# Designing a minibinder against bacterial ribosomal protein bS6

How does a small helical protein grip a surface that is both oily and charged? The site on bS6, a protein of the small subunit of the bacterial ribosome, mixes aromatic and aliphatic side chains with basic and acidic ones. A binder has to cover the nonpolar patches without stripping water from charges that it leaves unpaired.

The target sequence: MEERLYDLIFICRPATPEEEIKKIITALEHTCAEKGGKIEKVEQWGTRKLAYRVAKHREGMYVYFQIKTTHGELISELERRLRVQDAVIKYLTIRLDEDLKRQQKLTRRRDKRAGRRSRRQAAAGEHAAAAS

The starting binder, 68 residues long: QYDLRPFRDDGSPDAAGRLYEYVGDFYEERNLPPREAFDEFLREIRPKISPQAALYATKMFNAMLANQ

Here is the predicted structure of the unmutated complex.
Amino acid sequence: MEERLYDLIFICRPATPEEEIKKIITALEHTCAEKGGKIEKVEQWGTRKLAYRVAKHREGMYVYFQIKTTHGELISELERRLRVQDAVIKYLTIRLDEDLKRQQKLTRRRDKRAGRRSRRQAAAGEHAAAAS
Amino acid sequence: QYDLRPFRDDGSPDAAGRLYEYVGDFYEERNLPPREAFDEFLREIRPKISPQAALYATKMFNAMLANQ
């Protein structure tokens, strides 16, 4: 299966009414259903500190989606819908599938080397290249 | 000491995750520009978290800065 895995997080102003947050969640779920996205998780994390202040807000109300899709255009559409929401002060999307595949490959190579030989073919000088 | 359990095996935070709270506290405590605060924070915790968690934290922080 050539599905891609994304985390999508949006953050609402503090004290956004719960019903307003639920309407946004429902709209995103509907968009996913229409465009062939599969929602793996939907979580409301509640009020949490921001990594830095956004305007006058030190906190925001976080909502987390984990989405599988074969169409990157779904993600762009979800972001577009979030962009027009007055209550949403931040949103972000993180693609996980390529990073997970790369990390799994590195883990397998490390385990194999540790369990077989003492010969190290390690790319120890590659740490800077891994910081992408 | 940071509580490093909040990260899932794929490096994403879970509902109990506090990565963004830790970065926020670090930023406020150090009185640094956000980029510098994150770089120092990541440098301090990188040995204590998975590579997936470190990558996720970097992507999340960069996305938050871009969407100011």

All structures and outcomes here are computed predictions, plausible but untested by experiment. Each step alters the current lead, meaning the best design so far, and substitutions carry forward only when their variant takes the lead.

Step 1. The predicted change in binding for A15S is essentially none, so the starting design remains the lead. In the binder's helix 2, alanine and serine both make a backbone hydrogen bond to target R48. The added hydroxyl finds no new partner, which may be why it makes so little difference.

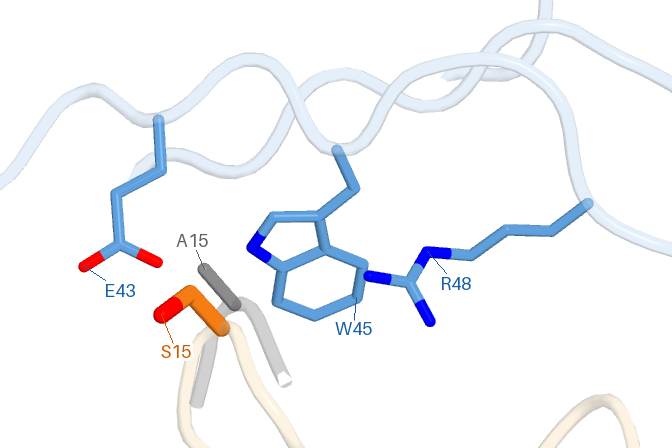
A15S beside target E43, W45 and R48, with the old side chain in gray, the new one in orange and target residues in blue. Throughout, dashed lines are the polar contacts of just the one model drawn; the text counts only contacts that most of the models share.

Step 2. When Q52T+N67M is introduced, the modelled complex is weaker. In the lead, binder Q52 in helix 4 rests against target Q103, while binder N67 in the terminal loop hydrogen-bonds to target K90 and Y91. The variant cannot be placed reliably. Methionine lacks asparagine's hydrogen-bonding amide, a possible cost, but either substitution could be responsible.

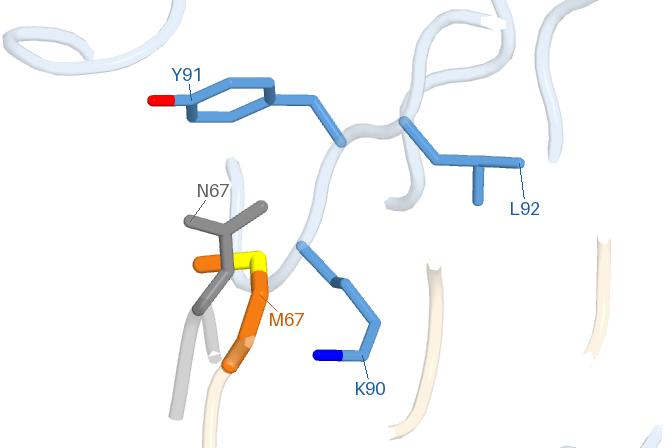
N67M with target K90, Y91 and L92.

Step 3. Assessed against the target, the Q52A variant is predicted to bind about as strongly as the current lead, and is not kept. Alanine only grazes target Q103, where glutamine lay against it, suggesting that this contact contributes little.

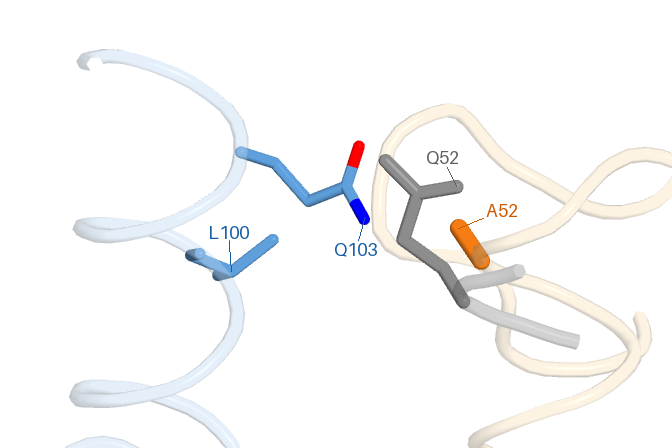
Q52A with target L100 and Q103.

Step 4. The D14E+E28D variant's predicted affinity rises above that of the current lead, and both helix 2 substitutions carry forward. Binder D14 hardly reaches target W45, whereas E14, one methylene longer, lies against target W45 and R48 and forms a salt bridge with the arginine. Binder E28 has no steady partner, but D28 pairs with target R58. The binder also shifts, and its R8 loses both a salt bridge to target E43 and a close approach to the like-charged target K41. The new salt bridges plausibly help, though this step cannot divide the credit.

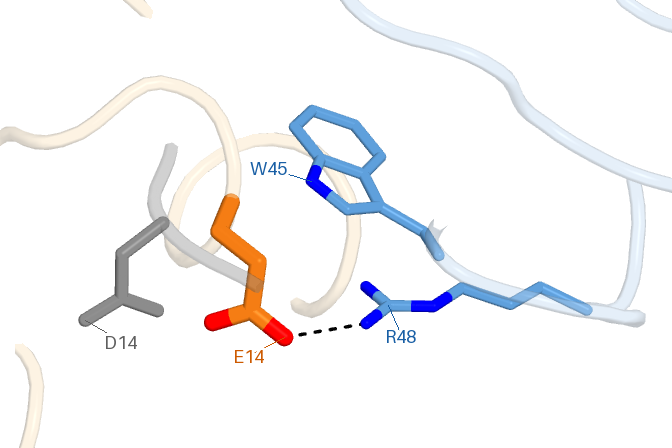
D14E with target W45 and R48.

Step 5. For L55A, the computed change in binding is negligible, and leucine stays. Trimming this helix 4 side chain removes its contact with target D99. Elsewhere, some nonpolar contacts form, including binder F61 with target A51, while others lapse, so the changes may roughly balance.

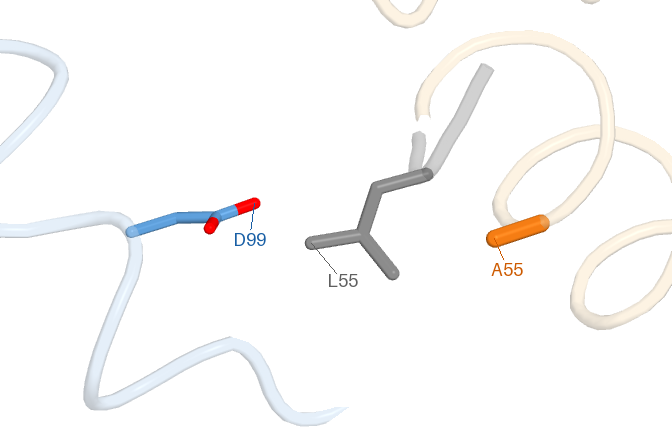
L55A with target D99.

Step 6. With E14W in place, the predicted complex is weaker. Tryptophan still lies against target W45, but gives up the glutamate's packing and salt bridge with target R48, and binder E21 loses its contact with target K49. A large aromatic surface apparently cannot replace the charge pair.

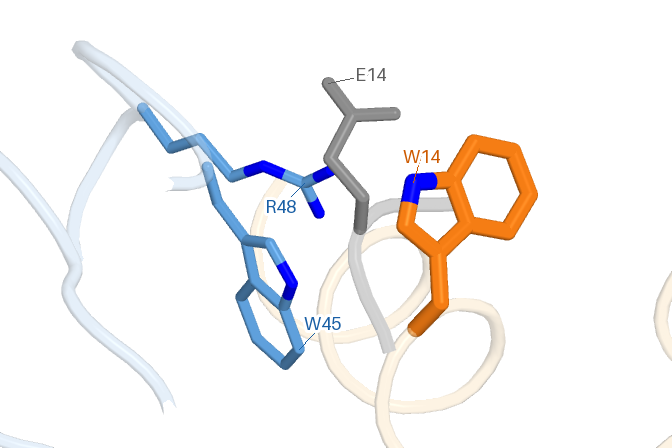
E14W with target W45 and R48.

Step 7. The E14D+E21K variant is expected to bind far less strongly than the current lead. Both binder glutamates normally lie against target R48, and E21 also meets target K49. The variant has no dependable modelled position, so its contacts are unknown. Shortening one acid and reversing the charge of the other probably spoils the match to this basic patch.

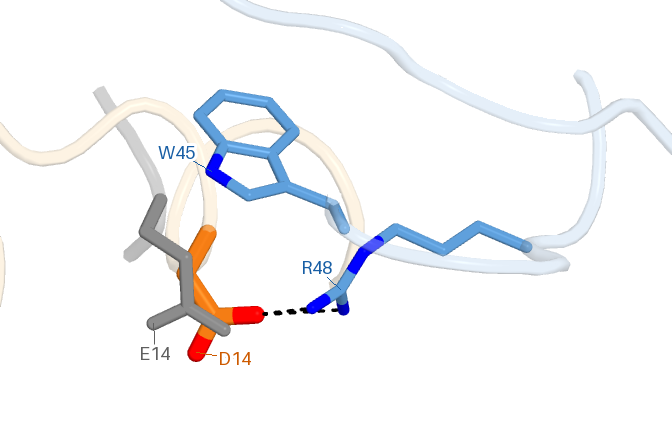
E14D with target W45 and R48.

Step 8. The modelled affinity of D9R+K59H climbs above that of the current lead, and the pair is kept. In helix 1, binder D9 has no steady contact, while R9 brushes target T107, D111 and A114. In helix 4, binder H59 keeps the lysine's contact with target I94 and exchanges a salt bridge to target D99 for packing against target L100. Either the ring's fit against those nonpolar residues or a loose attraction between arginine and target D111 might explain the gain.

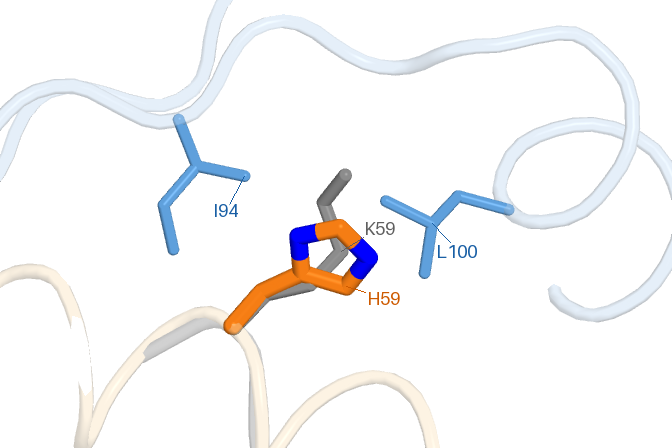
K59H with target I94 and L100, the old binder laid onto the new pose.

Step 9. The predicted effect of G17Y+Y20V on binding is a large decrease. In the lead's helix 2, G17 just reaches target R48, and Y20 covers target L50 and A51. No trustworthy arrangement emerges for the variant. Tyrosine may crowd the space that glycine leaves open, while valine is short and less suited to a helix, but the two effects are not separated.

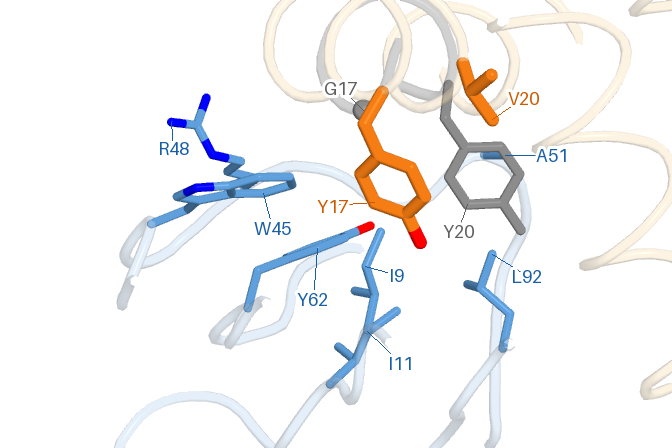
G17Y+Y20V with target residues including W45, R48, A51 and Y62.

Step 10. When D25N+N67H is introduced, the computed complex is much weaker. At binder position 25, a salt bridge to target K49 becomes a hydrogen bond from a neutral amide. At binder position 67, histidine only skims target K90, losing the hydrogen bonds to that residue and to the backbone of target Y91. Weakening two separate polar attachments at once probably accounts for the drop.

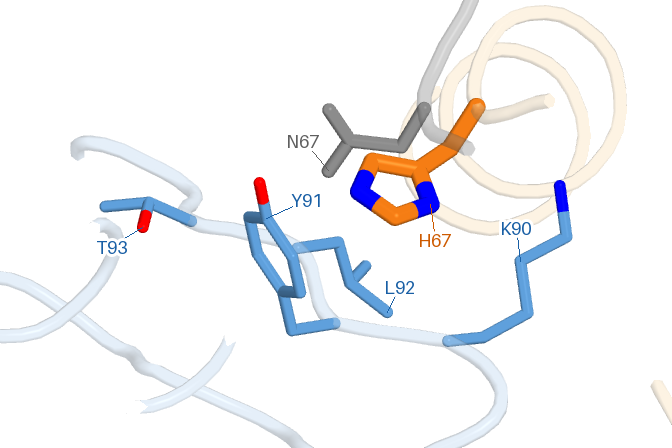
N67H with target K90, Y91, L92 and T93.

Step 11. Judged on binding to the target, D28E is predicted to hold far less strongly than the current lead. This reversal isolates one substitution from step 4 and supports the value of aspartate. Yet both acids form a salt bridge with target R58, so that contact alone does not explain the gap. The longer chain may nudge helix 2, since binder E21 loses its packing against target K49.

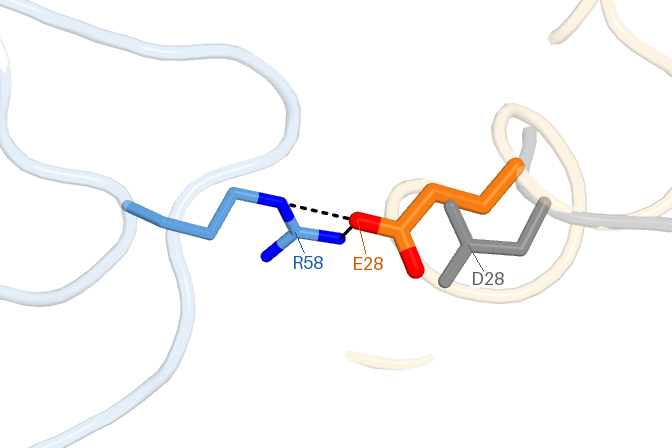
D28E with target R58, the old binder laid onto the new pose.

Step 12. The E21D variant's expected affinity sinks below that of the current lead. Binder E21 lies along target R48 and K49 and hydrogen-bonds to the latter's backbone, while aspartate scarcely reaches either. The charge is unchanged, so reach seems to be what matters here.

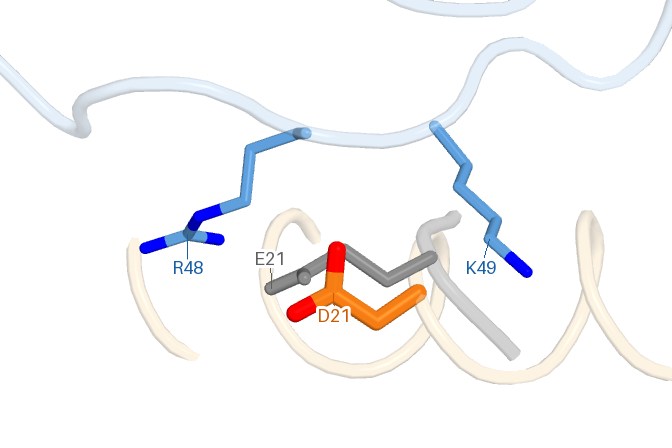
E21D with target R48 and K49, the old binder laid onto the new pose.

Step 13. For Y20M, the predicted change in binding is a large increase, and the variant takes the lead. Methionine keeps the tyrosine's contact with target A51 but not with target L50. The gains appear further along helix 2: binder G24 makes a backbone hydrogen bond to target R58, binder Y27 settles against the same arginine, and binder D28 adds a salt bridge to target K49. A slimmer, more flexible side chain may let the whole helix sit better.

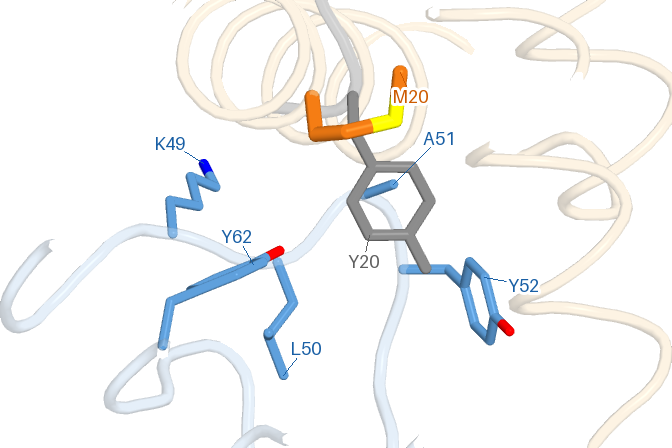
Y20M with target K49, L50, A51, Y52 and Y62.

Step 14. Once Y27K+Y56F is introduced, the modelled complex is far weaker. Binder K27 still meets target Y52 but loses the tyrosine's contact with target R58, whose charge may repel it. Binder F56 retains nonpolar contacts, including target I94, but has no hydroxyl to hydrogen-bond with target D7. Either loss could matter.

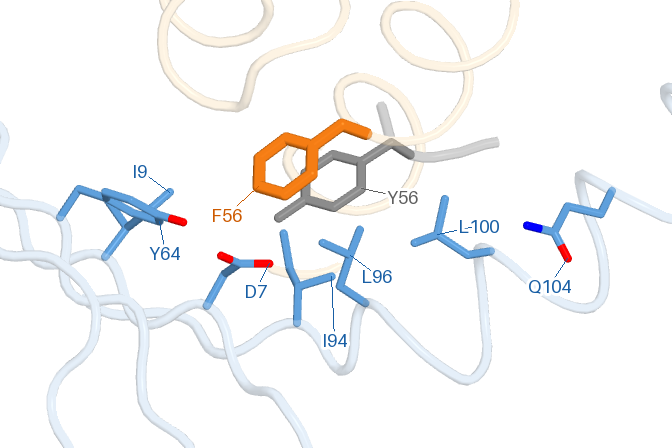
Y56F with target residues including D7, I9, I94, L96 and L100.

Step 15. The G24W+H59L variant is computed to bind much less strongly than the current lead. Tryptophan touches target Y52, R53 and R58, but the glycine's backbone hydrogen bond disappears. Leucine keeps target I94 and trades target L100 for D99. The binder shifts, its Y27 leaves target Y52 and R58, and its D28 loses the bridge to target K49. Bulk at position 24 may be prying helix 2 away, though H59L could share the blame.

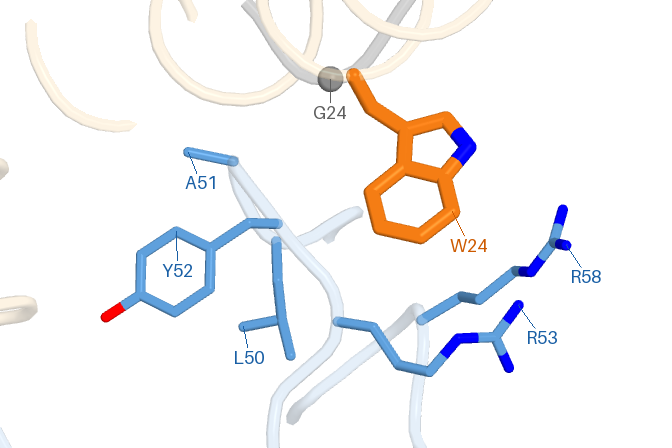
G24W with target L50, A51, Y52, R53 and R58, the old binder laid onto the new pose.

Step 16. The E14K variant's predicted affinity falls far below that of the current lead. Binder E14 rests on target W45 and holds target R48 through packing, a backbone hydrogen bond and a salt bridge. The lysine variant cannot be positioned with confidence, but repulsion from that arginine is a reasonable inference.

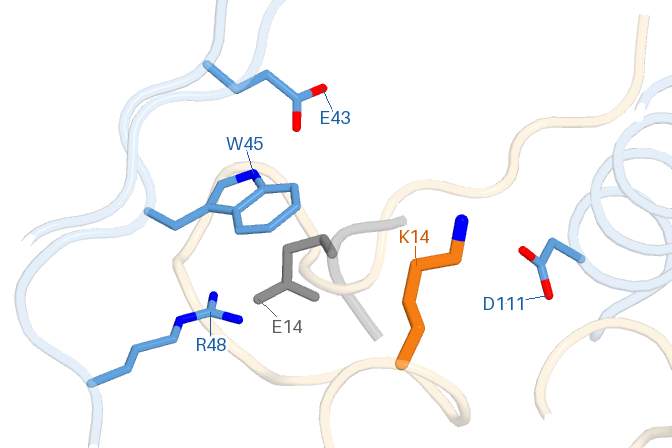
E14K with target E43, W45, R48 and D111, the variant laid onto the earlier design's pose.

Step 17. The computed effect of E14Q+E21W on binding is a steep decrease. Both binder acids facing target R48 and K49 become neutral, and one becomes bulky. The variant's placement is too uncertain to give contacts. Lost charge pairing would fit steps 6, 7 and 16, although crowding by tryptophan may contribute.

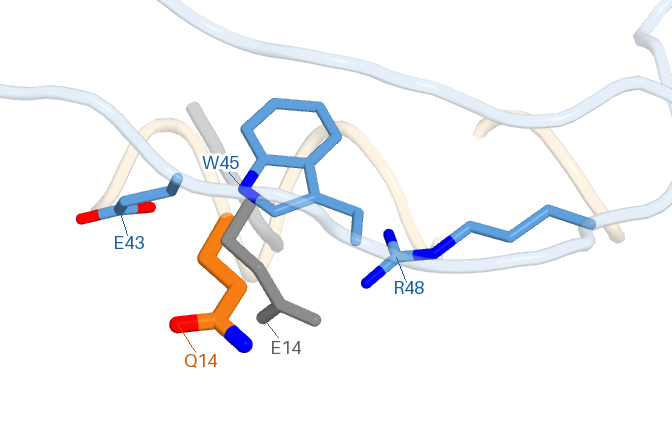
E14Q with target E43, W45 and R48, the variant laid onto the earlier design's pose.

Step 18. When Q52A is introduced into this later lead, the predicted complex is about as tight, and glutamine stays. Alanine loses a hydrogen bond to target Q103 but still touches it. As in step 3, the binder's amide seems dispensable.

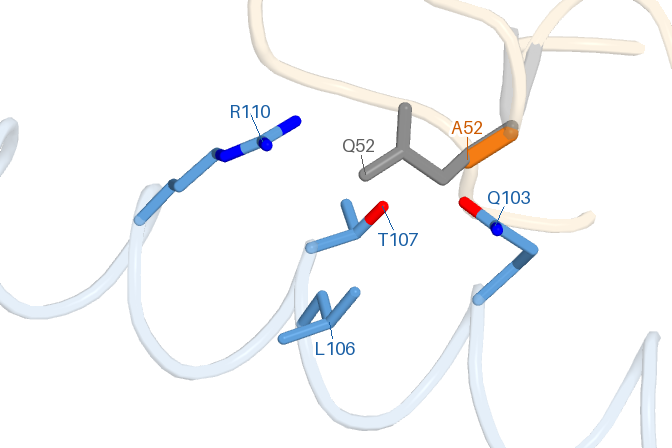
Q52A with target Q103, L106, T107 and R110.

The best design overall is the lead from step 13, which carries D9R+D14E+Y20M+E28D+K59H. It is predicted to bind far better than the start, and its interface is modelled with confidence.

Its sequence: QYDLRPFRRDGSPEAAGRLMEYVGDFYDERNLPPREAFDEFLREIRPKISPQAALYATHMFNAMLANQ

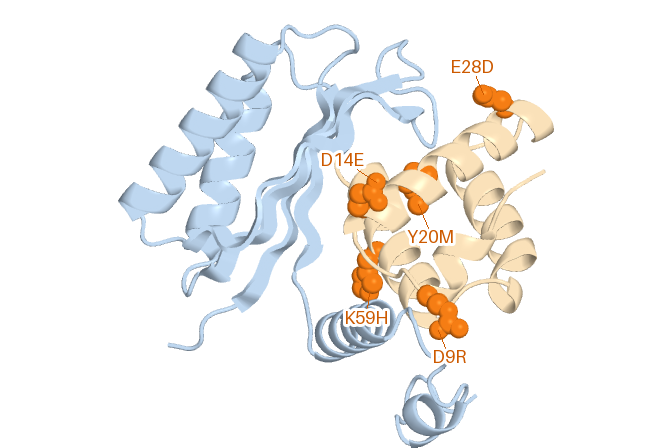
The final complex, with the target in pale blue, the binder in pale orange and side chains that differ from the start as orange spheres.

What does bS6 want from a binder? The predictions favor acids of particular lengths along helix 2: glutamate at 14 for target W45 and R48, glutamate at 21 for target R48 and K49, and aspartate at 28 for target K49 and R58. Among them, methionine at 20 suits the spot beside target A51 much better than tyrosine does. Binder G24, D25 and Y27 also look worth preserving, though each is changed only as part of a pair.

Along helix 4, the favored design covers the target's nonpolar residues: binder Y56 and H59 lie on target I94 and L100, while binder F61, M64 and L65, never varied here, gather around target Y52. Hydrogen bonds from binder Y56 to target D7, and from binder N67 to target K90 and Y91, complete this side. The support for binder Y56, H59 and N67, as for R9 in helix 1, comes from paired substitutions. Binder positions 52 and 55 tolerate alanine, and 15 tolerates serine.

The predictions argue against removing or reversing the negative charges that face the target's basic patch, and probably against bulky replacements for binder G17 and G24. They also discourage treating aspartate and glutamate as interchangeable, since this surface appears to need each charge at a suitable distance.